# A nanobody against a Dyadobacter DUF7678 protein

The target is a DUF7678 domain-containing protein from Dyadobacter: MQKTFRKTVALTEAQIKRLQQLSELDGKDPLIHVRTAIDQYLKKQNFDLLLPNQESISAKFTGRVEDENIARAIWASGVVDRYEFSALILHEPTKLGIDKGRISKLSIWDPIIKENTKNFIDSCIVNYDRGWDIRPSKIAQPYFDAVKSLLNSSFSL

The starting binder is a 121-residue nanobody, numbered sequentially rather than by an antibody scheme: EVQLVESGGGLVQPGGSLRLSCAASGSISSFDDKAWYRQAPGKGRELVAGINFPGNTNYADSVKGRFTISRDNAKNTLYLQMNSLRPEDTAVYYCAFEDILSDRRGDYDYWGQGTLVTVSS

The two are predicted to dock like this:
């Protein structure tokens, strides 16, 4: 018998309604259904597949990168695998840039999560804004490295 | 000098809508992040919505699904569409713009004077 721990999570109105409907049909507590769903979801996950494989992760610019050439700085944007990125690159190094360089801001985010939550910060796997807001996790690190490599080579950073 | 001017505030009944505008004037500058803040009487100033230069948006939980931030970069104008207004949305609303070369975290370089929104039956 597993020891349990209490955590608070917000559910959508639709999730609550469907859990209640299920409880009314089978007589089980809605919380039993929640724990069963979590167990089933976790059994399907292969944590080794969540880590990026040895194949190269490729970052590339998209759209009109040169159209983002502001007289005083450059906004660059693109994709890295399933993520999107944007970076603000100053013409001169700054103390608050990444490695005290020219990258003043850098974000890498999941566009599906951004659309579903309508929240950019919640969708980010990396967020630097003159300092770290979201450092890359183990899963995010290869994506961050790929984007940083593209920026360094493209803008002679 | 850059000046930010808000407009579109006023008195509205609960459930109503308002559209705020914020226009930049004065010296030419390049901006990055733009935001709407609000301050209710006796409370601190809080973020309502933000938009960065690429167009990514962020909202306070209290306004998600009801408020929409947008902008017109050619006119240096920021907008806030406020729908399904509630009495707790009553506040002075401020726009704030960040200079693209800003070297400070957690603050904006330019602030408007504010526009009052009152939601009352």
């Amino acid at each position: 018998m597993q020891k349990t721990f209490r955590k608070t999570v917000a559910l959508t109105e639709a999730q609550i309604k469907r859990l209640q409907q299920l409880s009314e049909l089978d007589g089980k507590d809605p919380l039993i259904h929640v724990r069963t769903a979590i167990d089933q979801y976790l059994k399907k996950q292969n944590f080794d597949l969540l880590l990026p494989n040895q194949e190269s992760i490729s970052a590339k610019f998209t759209g009109r990168v040169e159209d983002e050439n502001i007289a005083r700085a450059i906004w660059a944007s693109g994709v890295v695998d399933r993520y999107e990125f944007s970076a603000l690159i100053l013409h001169e190094p700054t103390k608050l840039g990444i490695d005290k360089g020219r990258i003043s801001k850098l974000s890498i985010w999941d566009p599906i999560i951004k659309e579903n939550t309508k929240n950019f910060i919640d969708s980010c796997i990396v967020n630097y804004d003159r300092g770290w807001d979201i450092r890359p996790s183990k899963i995010a690190q290869p994506y961050f490295d790929a984007v940083k490599s593209l920026l360094n080579s493209s803008f002679s950073l | 000098e850059v000046q930010l001017v808000e407009s579109g505030g006023g008195l509205v009944q609960p459930g109503g809508s308002l559209r705020l505008s914020c226009a930049a004037s004065g010296s030419i500058s390049s901006f990055d992040d733009k935001a709407w803040y609000r301050q209710a009487p006796g409370k601190g100033r809080e973020l309502v919505a933000g938009i960065n230069f690429p167009g990514n948006t962020n909202y306070a939980d209290s306004v998600k699904g009801r408020f929409t931030i947008s902008r017109d970069n050619a006119k240096n104008t920021l907008y806030l569409q406020m729908n399904s207004l509630r009495p707790e949305d009553t506040a002075v609303y401020y726009c704030a713009f960040e200079d693209i070369l800003s070297d400070r975290r957690g603050d904006y370089d330019y602030w408007g004077q504010g526009t009052l929104v009152t939601v009352s039956s």

The site includes a hydrophobic strand surface (target A73, W75 and L88), a helical patch (K114 and F120), and a charged region formed by K105 and the segment from D129 to D133. Initially, the binder's CDR1 lies by R72, W75 and K105, CDR2 spans W75 and F120, and CDR3 reaches from L88 to D133.

All structures and effects on binding here come from computation, not experiment. Each round modifies the incumbent, the best design so far.

## The charged contacts and the W75 surface

Round 1 makes D33A/Y59R/D99Y. Binder D33 pairs with target K105 while sitting near the like-charged D129, Y59 grazes K118 and N119, and D99 pairs with R72. Predicted binding is essentially unchanged, and the starting design stays. A33 and R59 find no steady partner, Y99 brushes I70, and binder L101 gains contact with A71. The lost salt bridges may be worth little, or their loss may be offset.

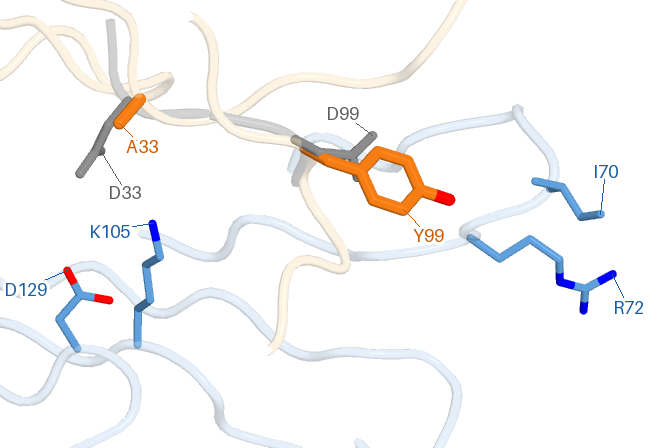
D33A and D99Y near target I70, R72, K105 and D129, with old side chains gray, new ones orange and target residues blue. Throughout, dashed lines are the polar contacts of just the one model drawn; the text goes by what most predictions agree on, which may be fewer bonds.

Round 2 tries P54K/D99Q/D103L, where P54 rests on target W75, D99 pairs with R72 and D103 skims L96. The combination is predicted to impair binding severely. No reliable pose emerges, so there are no new contacts to interpret. Exchanging a rigid proline for a flexible, charged lysine beside W75 is a plausible cause, but it is not isolated.

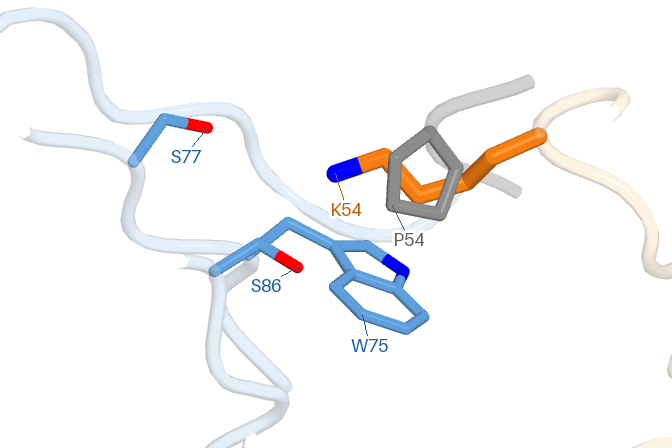
P54K with target W75, S77 and S86.

In round 3, T57L/E98W/R105N, the outgoing T57 shares a main-chain hydrogen bond with target F120, and E98 bridges to K105 and R130, close to D129. Binder R105 lies along R130 and G131, bonds to the D129 backbone and pairs with D133. These substitutions are predicted to impair binding. L57 keeps the main-chain bond and W98 leans on R130, but N105 only grazes L96 and R130. The salt bridges of both CDR3 residues are gone, which probably matters.

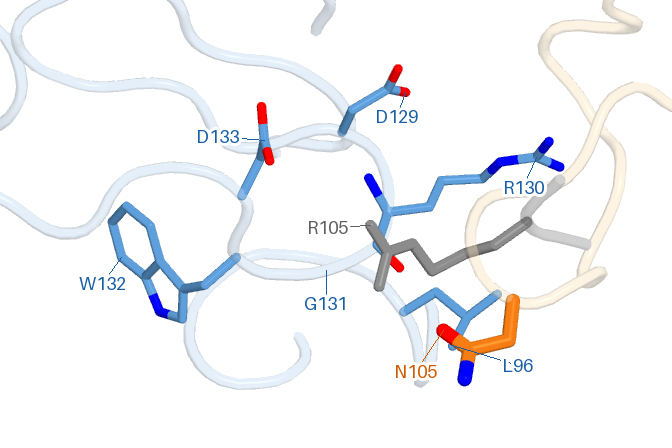
R105N beside target L96 and D129 to D133.

## CDR3 against L88 and L96

Round 4 introduces N58H/I100T/L101M. N58 lightly touches target N119 to I121, I100 sits on A73 and L88, and L101 lies against R72. The prediction is for impaired binding. M101 still reaches R72, but H58 has no stable contact, T100 keeps only L88, and binder S102 loses its hydrogen bond to R130. A smaller, more polar residue at 100 may cover the hydrophobic surface less well.

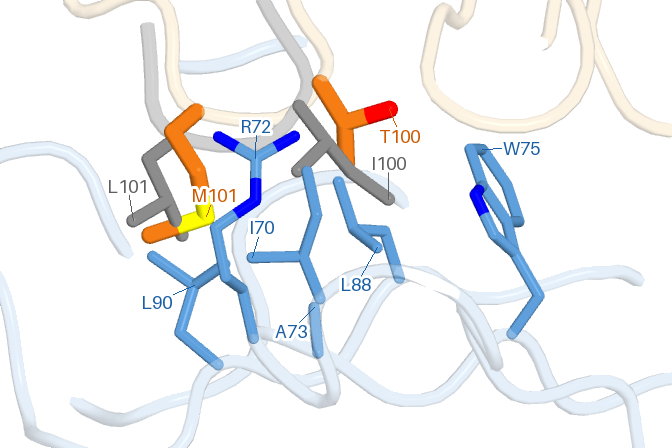
I100T and L101M among target I70, R72, A73, W75, L88 and L90.

Round 5, I100T/L101S/R105L, alters the same contacts with target A73, L88 and R72, along with the arginine that pairs with D133. It is predicted to impair binding greatly, and the complex cannot be placed with confidence. Giving up hydrophobic bulk and a salt bridge together may be too much, though the individual costs are unknown.

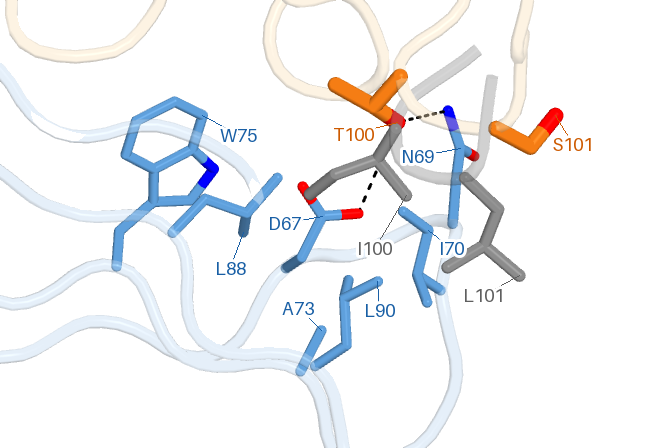
I100T and L101S with target D67, N69, I70, A73, W75, L88 and L90.

Round 6 tests D103L alone, at a position that just reaches target L96. Predicted binding hardly moves, and the substitution is not kept. L103 now packs against L96, while binder S102 bonds to R130 through its backbone instead of its side chain. The added contact apparently brings little, and D103L by itself does not account for round 2.

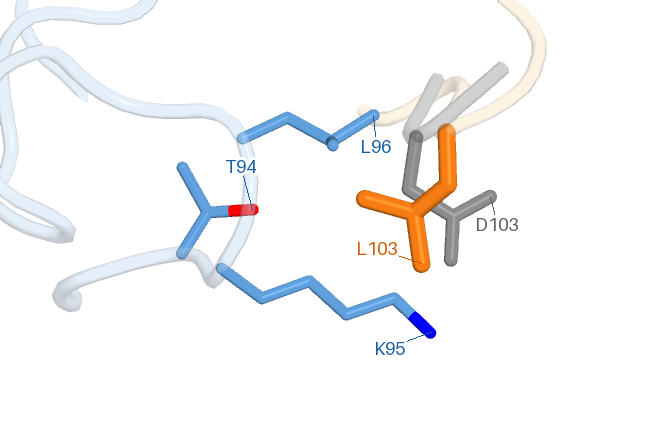
D103L beside target T94, K95 and L96.

Round 7 replaces the same aspartate, at the edge of target L96, with tryptophan. D103W is predicted to impair binding. The indole makes no more than glancing contact with L96. Since leucine is tolerated, size or shape seems a likelier problem than the lost charge, but the contacts show no clear cause.

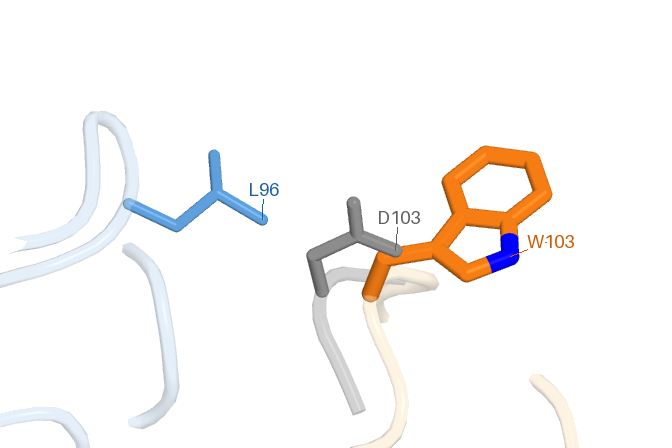
D103W next to target L96.

## CDR1 on the strands and CDR2 by F120

Round 8 applies S30I/D33S/G106R, still to the starting design. S30 brushes target I70 and R72, D33 pairs with K105 near D129, and G106 has no regular partner. The set is predicted to improve binding and becomes the incumbent.

The pose shifts. I30 only skims V65 and D67, S33 grazes K105, and R106 makes a backbone hydrogen bond to R130. Meanwhile the unchanged binder F31 settles onto V65, D67 and A73, as D32 leaves W75 and K105 and S102 loses its bond to R130. Seating that phenyl ring may be the real gain, though no single substitution can be credited.

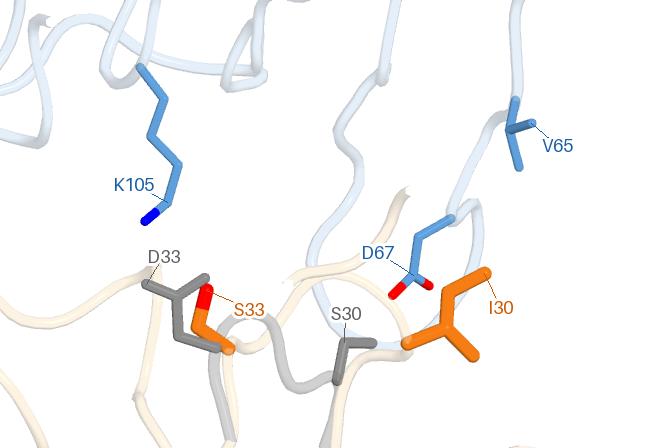
S30I and D33S near target V65, D67 and K105, with the old binder laid onto the new pose.

Round 9 makes N56F, replacing an asparagine that hydrogen-bonds to target K114 and lies against F120. This substitution is predicted to improve binding and is carried forward. F56 packs against W109, K114 and F120, where two aromatic side chains and the aliphatic stem of a lysine probably suit a ring better than an amide. Binder T57 also gains a bond to the K118 backbone, N58 packs on I121 and D103 pairs with K95, although R106 loses its bond to R130.

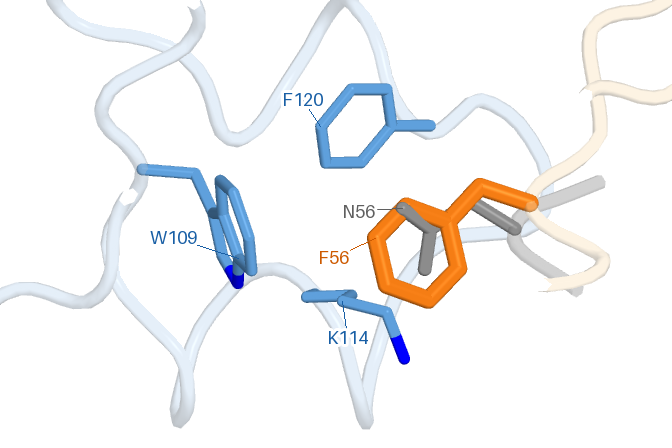
N56F with target W109, K114 and F120.

Round 10 puts P54A/T57I/D107N into this new incumbent. P54 contacts target W75, T57 bonds to the backbones of K118 and F120, and D107 grazes R130. Binding is predicted to be strongly impaired. A54 and N107 make no lasting contact, and I57, lacking a hydroxyl, keeps only the main-chain bond to F120. The pose moves, returning binder D32 to W75 and K105 while S29 loses D67 and F31 loses V65 and E66. The CDR2 contacts may help hold CDR1 in place.

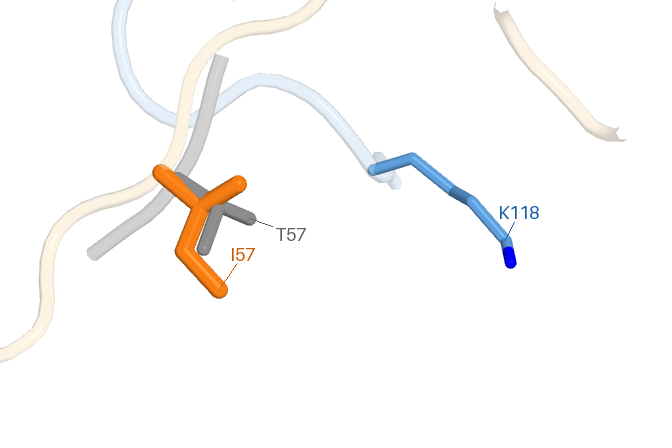
T57I beside target K118.

Round 11 brings S33T/F53G/L101N. S33 is just within reach of target K105, F53 covers V65 and W75, and L101 lightly contacts I70, A71 and L90. Together they are predicted to impair binding sharply. T33 gains a hydrogen bond to K105, but G53 scarcely meets W75 and N101 only brushes A71 and L90. Binder T57, I100 and D103 also lose contacts. Removing the F53 ring is the likeliest cost, though not a proven one.

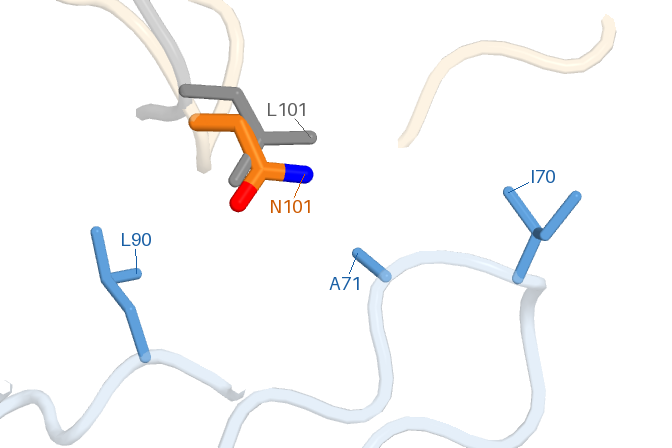
L101N near target I70, A71 and L90.

## The strand surface and the loop at D133

Round 12 is F31L/Y59M/R105E. F31 spreads across target V65 to D67, A73 to W75 and L88, and the Y59 backbone bonds to N119. Binder R105 lies on R130 and G131, bonds to the G131 and W132 backbones and pairs with D133. Again the substitutions are predicted to impair binding heavily. M59 preserves the backbone bond, but L31 retains only D67 and A73, and E105 merely grazes L96. Both the smaller hydrophobic footprint and the charge reversal near D133 could contribute.

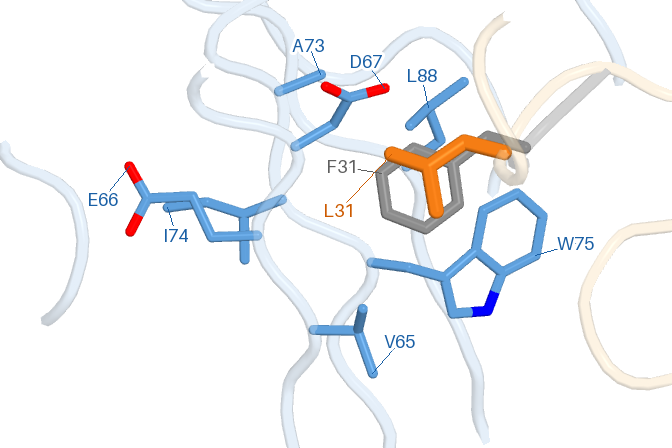
F31L against target V65, E66, D67, A73, I74, W75 and L88.

Round 13 changes only I100, now resting on target A71 and L88. I100E is predicted to impair binding by a wide margin. The glutamate makes marginal contact with A71, A73, L88 and L90, nonpolar neighbours that offer nothing to compensate a carboxylate. Binder S33 gains a bond to K105, but the T57 bond to K118 and the D103 bridge to K95 disappear.

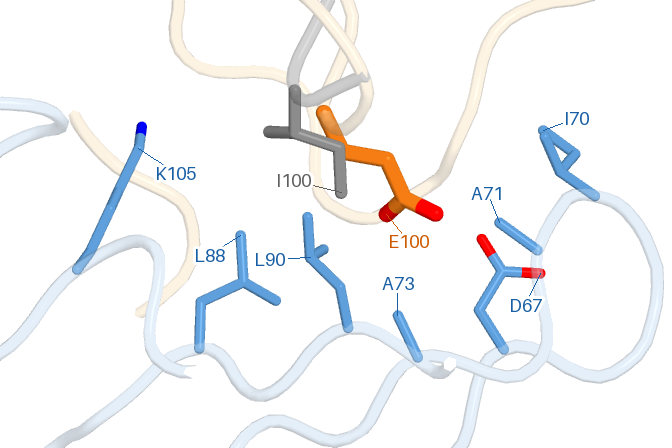
I100E among target D67, I70, A71, A73, L88, L90 and K105.

Round 14 combines S29N/T57D/R105E. S29 bonds to target D67 and touches I70, T57 holds the K118 and F120 backbones, and R105 grips the stretch from R130 to D133. The trio is predicted to impair binding. N29 keeps D67, D57 keeps F120 and E105 touches only G131, while binder N58 loses its bonds to F120 and I121. Binder R106 now packs on G131 and D133, perhaps partly standing in for the lost arginine.

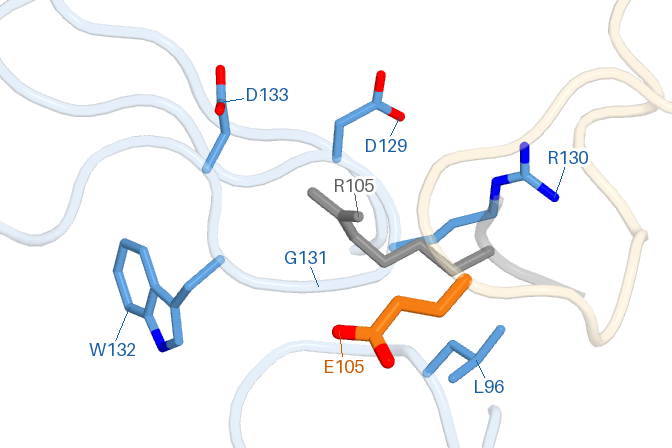
R105E with target L96 and D129 to D133.

Round 15 tries I100W, in place of the isoleucine on target A71 and L88. It is predicted to impair binding substantially. W100 contacts a broader surface, comprising D67, I70, A73, L88 and L90, yet binder N58 loses its bond to F120 and D103 its bridge to K95. The bulky ring may keep the rest of the binder from seating properly.

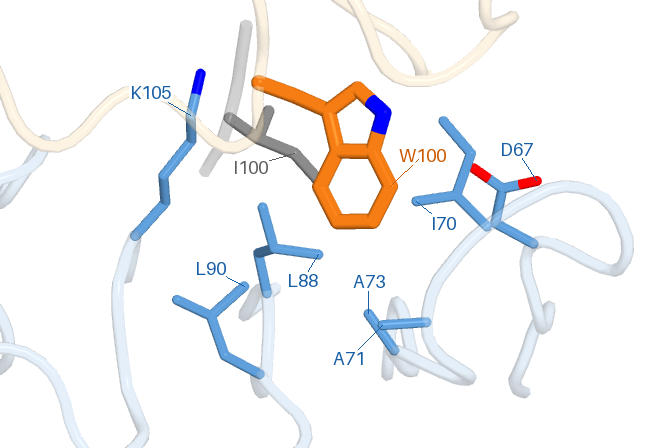
I100W among target D67, I70, A71, A73, L88, L90 and K105.

## What this target wants

The best design is that of round 9, carrying S30I/D33S/N56F/G106R: EVQLVESGGGLVQPGGSLRLSCAASGSISIFDSKAWYRQAPGKGRELVAGINFPGFTNYADSVKGRFTISRDNAKNTLYLQMNSLRPEDTAVYYCAFEDILSDRRRDYDYWGQGTLVTVSS

It is predicted to improve binding greatly over the start, and its interface is modelled with confidence.

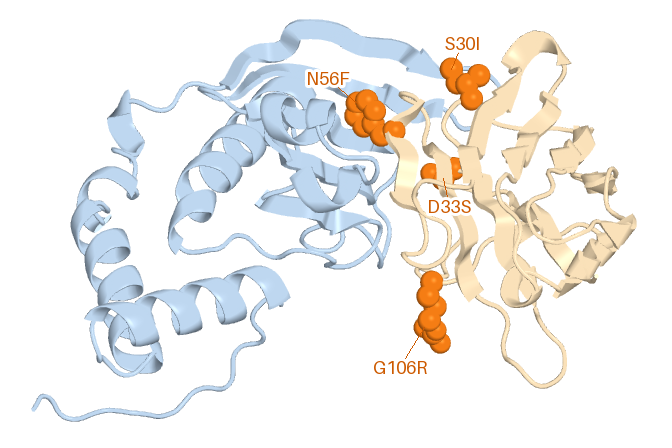
The whole final complex, with the target pale blue, the binder pale orange and side chains that differ from the start as orange spheres.

The predictions favor an aromatic ring at binder position 56, against target W109, K114 and F120, and a medium-sized hydrophobic residue at 100, against A71 and L88. Single substitutions support both preferences, and argue against either a carboxylate or an indole at 100.

Combined substitutions give less direct support for keeping F31, F53 and P54 on the strand surface around target V65 and W75. They likewise favor threonine at 57, whose hydroxyl reaches the K118 backbone, with N58 alongside F120 and I121. In CDR3 they favor E98 facing target K105 and R130, and arginine at 105 facing D133; every design that replaces this arginine fares worse.

The starting salt bridges of binder D33 and D99 appear dispensable. Position 103 tolerates leucine but not tryptophan in the starting pose, and its aspartate pairs with target K95 in the best design. Overall, the predictions favor well-fitted rings and matched charges, and disfavor shrinking the hydrophobic anchors or adding bulk simply to touch more surface.